The target is an outer membrane protein beta-barrel domain-containing protein from a candidate division KSB1 bacterium.

Target sequence: MKNCRRMTAVLCALVLLTLANWPRAAHAQERQIRRTWGVSTYLQTAPINLVIPIWVTQQVVLAPLVNFNYLENSATTIGGGVALRIYPVMERVAPYWGVRAQAATVIPSGGGGSATGYAAAIYFGGEFFINPKFSLGVEPGVTVTLPPYSGPINVTTATVMVATVHF

Starting binder sequence: MEEFEEYLEELRELAKDDPEVAKEAIQLLFLLNNFNFFGSSQDQESVRKQIIELVEKYREKKKQ

All structures and effects on binding described here are computed predictions, not measurements.

Trial 1. What happens to binding in the binder's F30T, F35Q, F37S variant?

Result: It is predicted to fall sharply, and the variant cannot be placed reliably on the target. In the starting design, F30 lies against target A104, V106, G117, Y118, T145, P147 and P148. Binder F35 covers target N154 and T156, and F37 meets target P47, N49 and N67. Removing all these rings probably sacrifices too much nonpolar contact. The starting design remains the incumbent.

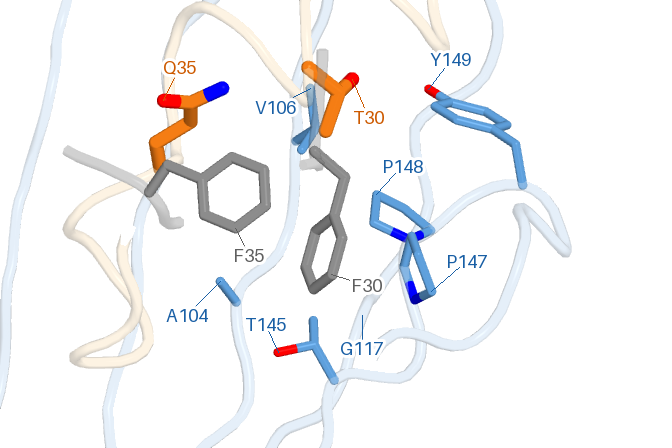
F30T and F35Q are shown with target A104, V106 and P147, with old side chains gray, new ones orange and target residues blue. In every panel, a dashed line is a polar contact in that particular model; the discussion ignores those that don't recur across predictions.

Trial 2. Does binding get better or worse with R12L, F30Q and F38Y?

Result: Much worse, by prediction, again with no dependable pose. Binder R12 originally rests against target loop residues S109 and G110, and F38 against target Q102. Losing the F30 ring is common to both trials so far, which makes it a suspect, though neither isolates it.

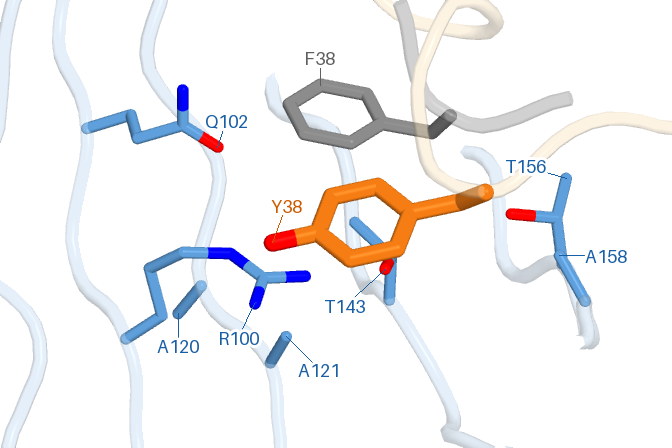
F38Y is shown near target R100, Q102 and T143, with the variant laid onto the earlier design's pose.

Trial 3. Where does the E9A, F30Y, N33R variant land relative to the incumbent?

Result: Below it in predicted binding, with its placement uncertain. Binder E9 originally touches target N73, while N33 hydrogen-bonds to target N69 and T77. Arginine may be too long to replace that compact amide, but the changes at 9 and 30 could also contribute.

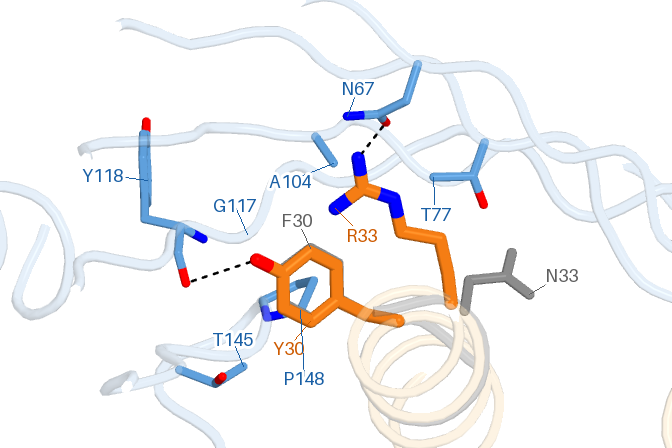
F30Y and N33R are shown with target N67, T77, A104 and Y118.

Trial 4. What happens to binding with Q27E, F30W and F37Y?

Result: It is expected to go down, and no convincing pose emerges. Binder Q27 hydrogen-bonds to the backbone of target P148, and glutamate lacks its amide donor. Both aromatic side chains also grow, so the cause stays open.

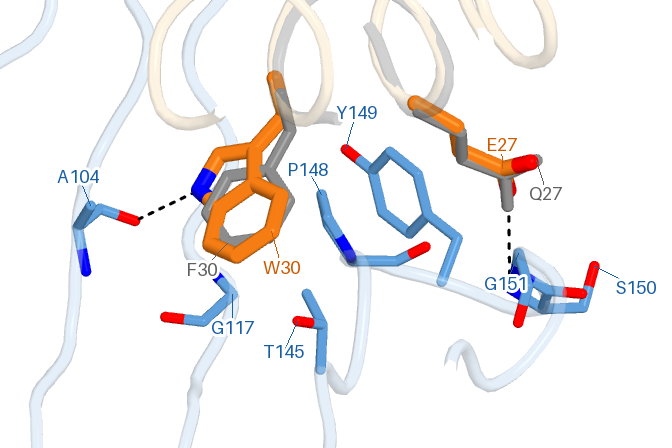
F30W and Q27E are shown with target A104, T145, P148 and Y149.

Trial 5. Is binding better or worse with F35A alone?

Result: Neither, according to the prediction, so the incumbent stays. Alanine gives up the ring's contacts with target N154 and T156. Elsewhere, binder L8 gains target S74 and I26 loses target V106. The ring at 35 appears dispensable, perhaps because its polar partners offer little hydrophobic burial.

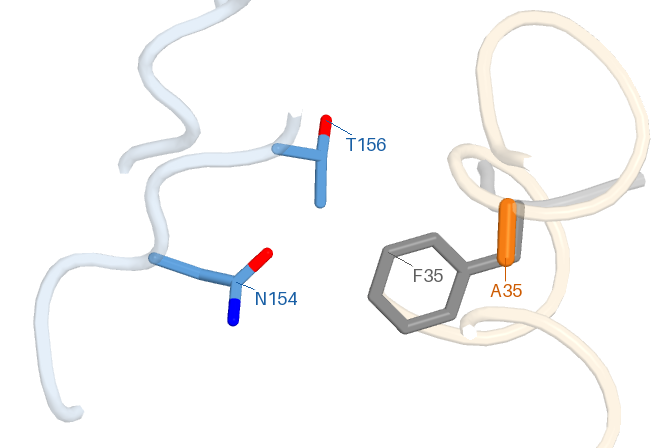
F35A is shown with target N154 and T156.

Trial 6. Where does F37Q land relative to the incumbent?

Result: Far above it in predicted binding, and it becomes the incumbent. Glutamine keeps contact with target P47 and N67, loses N49, and adds a hydrogen bond from its backbone to target Q44. Neighboring binder F38 shifts from target Q102 to V160. A flexible amide plausibly suits this asparagine-lined patch better than a rigid, nonpolar ring.

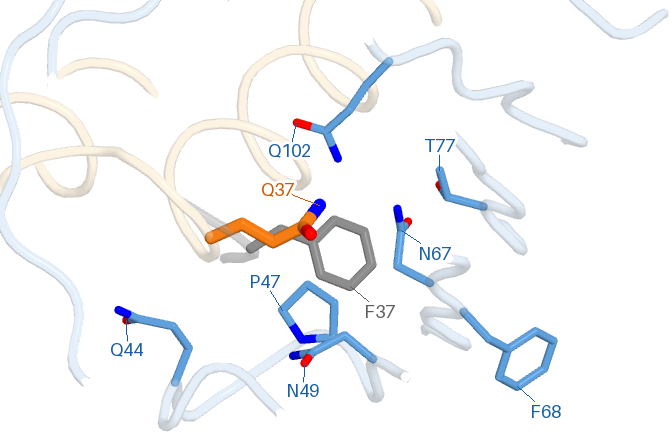
F37Q is shown with target Q44, P47, N49 and N67.

Trial 7. What happens to binding with F30Y, Q37E and D43Q?

Result: It is predicted to go down. Binder Y30 adds contact with target T145 and a hydrogen bond to the backbone of target Y118, and Q43 settles against target T156, which D43 only grazes. However, E37 loses target N67. Putting a negative charge in place of the amide at 37 may outweigh the gains.

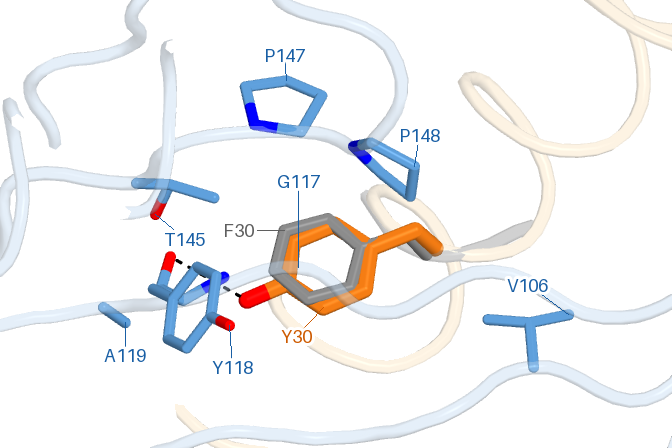
F30Y is shown with target V106, Y118, T145 and P147.

Trial 8. Does binding to the target get worse or better with the I26Q variant?

Result: Neither, in the prediction, and it is not kept. Glutamine retains isoleucine's contacts with target P108, A115 and Y149, but trades V106 and P148 for hydrogen bonds to Y149 and the G113 backbone. Polar gains among these target loops seem to offset the lost nonpolar contact.

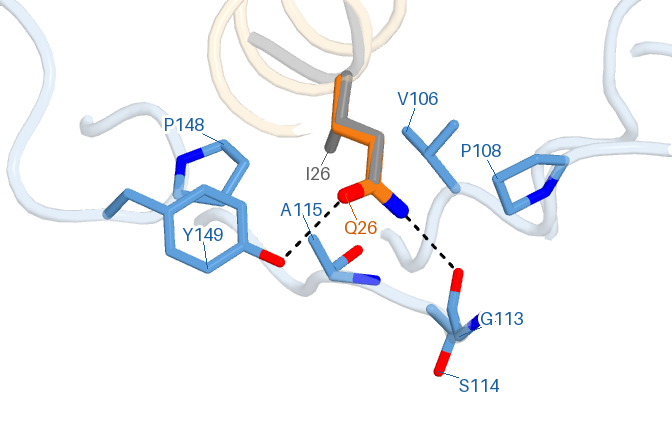
I26Q is shown with target P108, G113, A115 and Y149.

Trial 9. Where does the E5Q, E9K, N36Q variant land?

Result: Above the incumbent in predicted binding, and all three changes carry forward. Binder Q5 hydrogen-bonds to target N73, where E5 has no lasting contact, and K9 touches N73 as E9 does. The longer Q36 keeps target A46, reaches P47 and hydrogen-bonds to N69. Pairing amides with target asparagines may help, though no change is isolated.

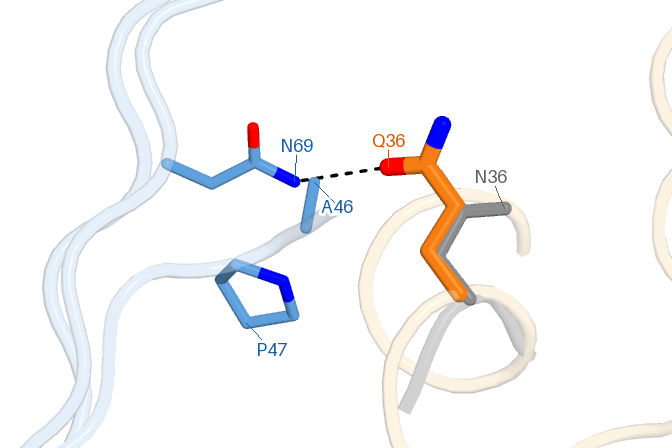
N36Q is shown with target A46, P47 and N69.

Trial 10. What happens to binding with R12N, K23P and L31A?

Result: It is predicted to drop steeply. Binder N12 adds hydrogen bonds to the target backbone at N73, S74, S109 and G110, and P23 still touches target Y149. But A31 loses leucine's contacts with target T145, P147 and N154, and proline may distort the binder's second helix. Extra hydrogen bonds do not guarantee an improvement.

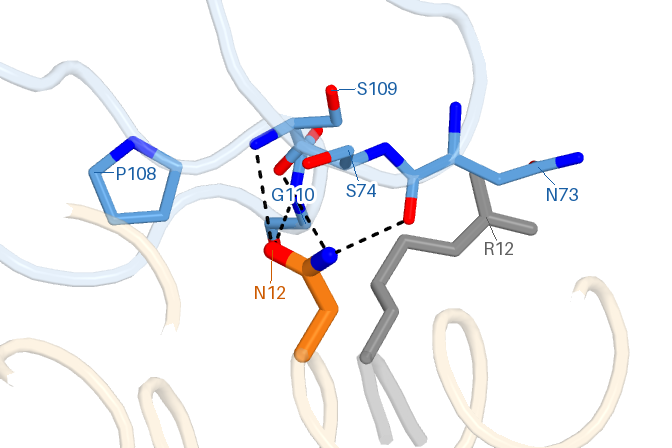
R12N is shown with target N73, S74, S109 and G110.

Trial 11. Is binding better or worse with G39M?

Result: Much worse, by prediction. Binder G39 sits in a loop and just brushes target A158. Methionine reaches target T156, while binder R12, I26 and F30 lose target N73, P148 and Y118, respectively, and other contacts form. The loop may need glycine's small size or backbone freedom to seat the helices properly.

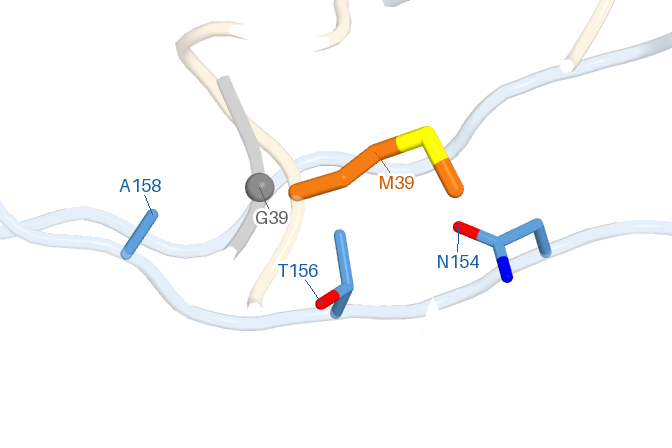
G39M is shown with target N154, T156 and A158.

Trial 12. Where does the K23R, L32F, F35Q variant land?

Result: On par with the incumbent in predicted binding, so it is set aside. Binder R23 keeps target Y149, F32 makes fuller contact with target L71 than leucine does, and Q35 replaces ring contacts with hydrogen bonds to target N154 and T156. Position 35 again looks tolerant.

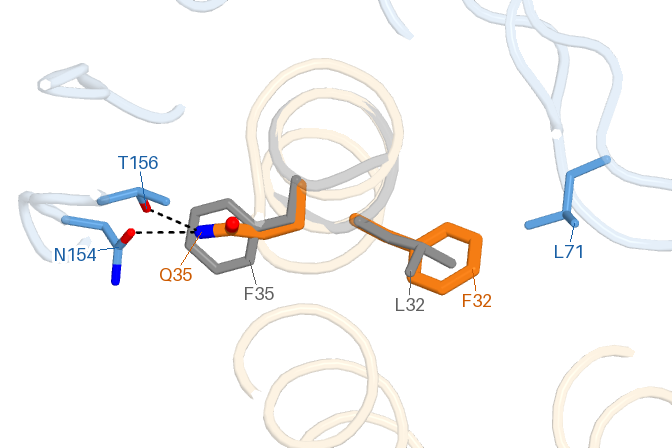
F35Q and L32F are shown with target L71, N154 and T156.

Trial 13. What happens to binding with F30W, L31D and N34I?

Result: It is expected to stay put, and the incumbent is unchanged. Binder W30 covers the same patch as phenylalanine and hydrogen-bonds to the target A104 backbone. D31 only skims leucine's former partners, while I34 keeps target T145 and adds A119. Gains and losses may cancel, but tryptophan can evidently fit at 30.

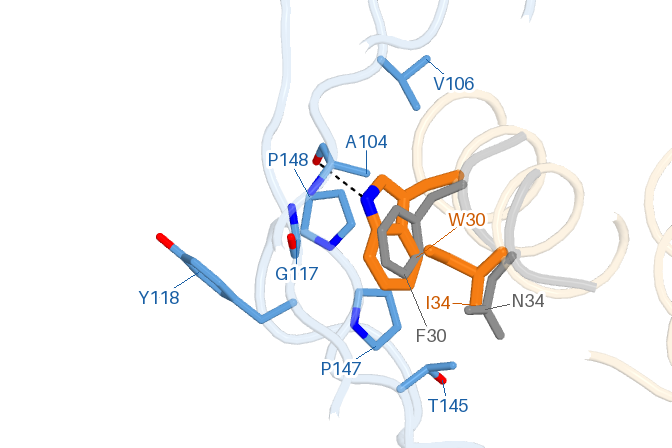
F30W and N34I are shown with target A104, Y118, T145 and P147.

Trial 14. Does binding get better or worse with I26K, F38Y and D43K?

Result: Better, by prediction, making this the incumbent. Binder K26 gives up target V106 and P148 but hydrogen-bonds to Y149 and the backbone of G112 and G113. Y38 keeps the ring's contacts with target Y42, R100 and V160, and adds hydrogen bonds to Y42, R100 and Q102, plus one from its backbone to T156. Binder K43 also rests against T156. A hydroxyl seems well matched to the polar cluster around 38, though the changes share the credit.

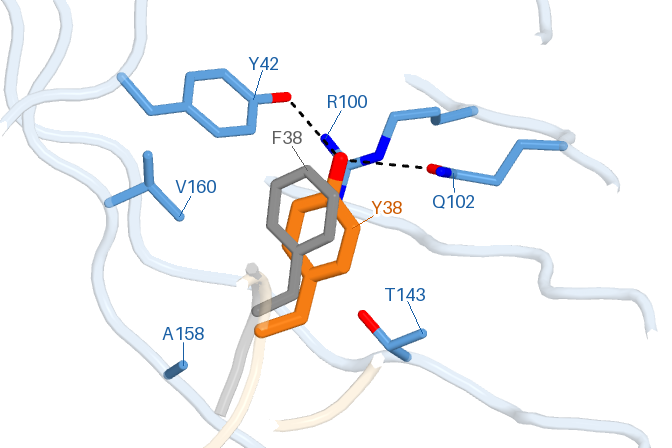
F38Y is shown with target Y42, R100, Q102 and V160.

Trial 15. Where does K26F land relative to the incumbent?

Result: Below it in predicted binding. The ring adds contact with target V106 and S114 but cannot make lysine's hydrogen bonds to G112, G113 and Y149. Binder N34 also loses its hydrogen bond to target T145. These loops seem to reward a slender donor over aromatic bulk.

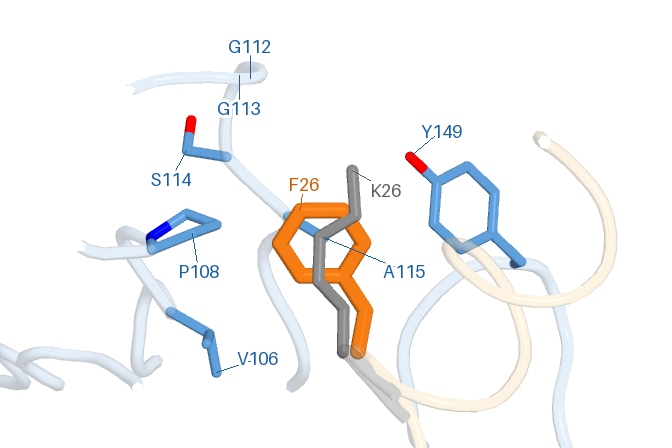
K26F is shown with target V106, G112, G113 and Y149.

Trial 16. What happens to binding with K16R, K26R and Y38M?

Result: It is predicted to fall sharply. Binder R16 loses lysine's faint contact with target G110, and R26 keeps the hydrogen bonds to target G112 and Y149 but not G113. M38 abandons tyrosine's hydrogen-bond network and lies against target T143, T156 and A158 instead. That lost network is a plausible main cause.

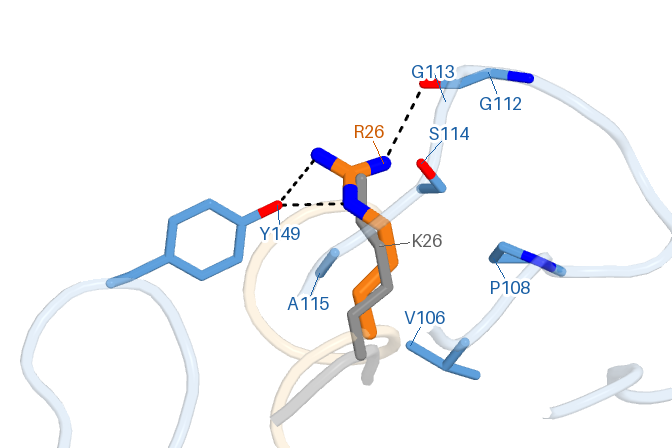
K26R is shown with target G112, G113 and Y149.

Trial 17. Is binding better or worse with Q36S, Q37R and G39A?

Result: Much worse, in the prediction. The short binder S36 loses target A46 and the hydrogen bond to N69. R37 leaves target N49 and N67, dropping its hydrogen bond to the latter, and turns toward Y42 and Q102. A39 makes no lasting contact. Both the lost amide pairings and the altered loop glycine could contribute.

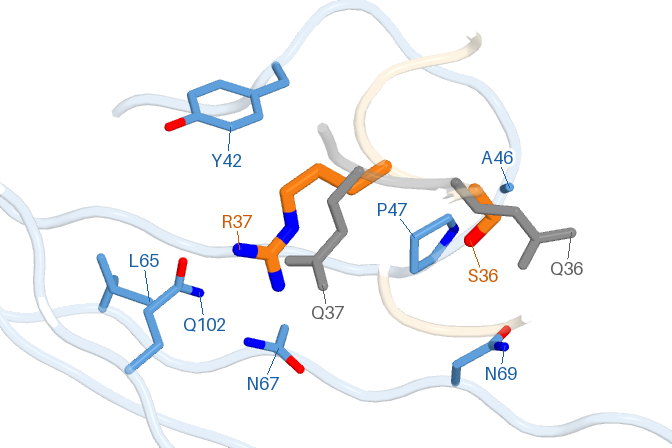
Q37R and Q36S are shown with target P47, N67, N69 and Q102.

Trial 18. Where does the K23R, F30Y, L31W variant land?

Result: Far below the incumbent in predicted binding. Binder R23 and W31 keep their predecessors' partners, while Y30 loses target A104 and Y118 and gains V106. Binder K26 and N33 lose hydrogen bonds to target G113 and N67. Larger neighboring rings may crowd the helix, though the contacts do not fully explain the drop.

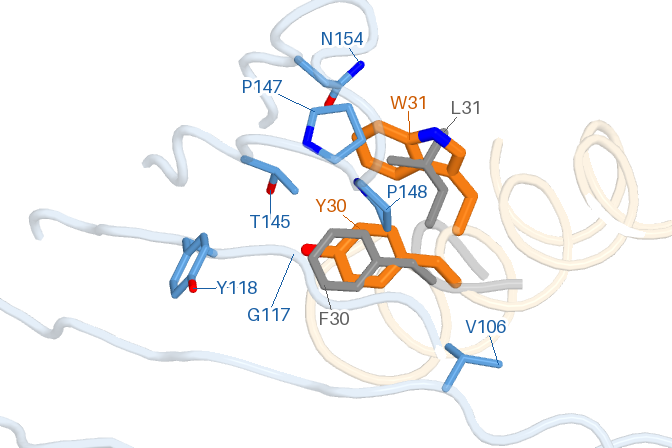
F30Y and L31W are shown with target V106, T145, P147 and N154.

The best design overall comes from trial 14 and carries E5Q, E9K, I26K, N36Q, F37Q, F38Y and D43K. It has a confidently modelled interface and is predicted to bind far better than the starting design.

Final binder sequence: MEEFQEYLKELRELAKDDPEVAKEAKQLLFLLNNFQQYGSSQKQESVRKQIIELVEKYREKKKQ

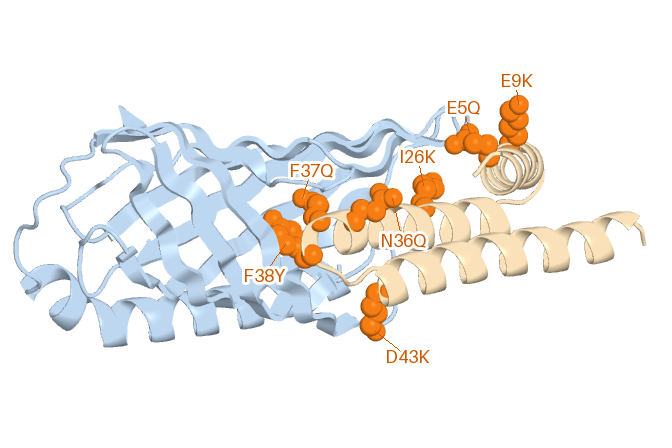
The final complex is shown with the target pale blue, the binder pale orange and side chains that differ from the start as orange spheres.

The predictions favor a binder whose second helix combines an aromatic anchor with well-placed polar groups. The anchor is F30, against target A104, G117, Y118, T145, P147 and P148, with L31 beside it. Tryptophan can fit at 30, but every variant with tyrosine or a nonaromatic residue there fares worse, always alongside other changes.

Around target P47, N67 and N69, the predictions favor neutral amides at binder 33, 36 and 37, with the clearest evidence for Q37. They also favor tyrosine at 38, facing target Y42, R100 and Q102, and lysine at 26, reaching target G112, G113 and Y149. Position 35 is permissive. The choices to avoid are phenylalanine at 26 or 37 and replacing the loop glycine at 39. On weaker evidence from combined changes, so are charges at 37, proline at 23 and methionine at 38.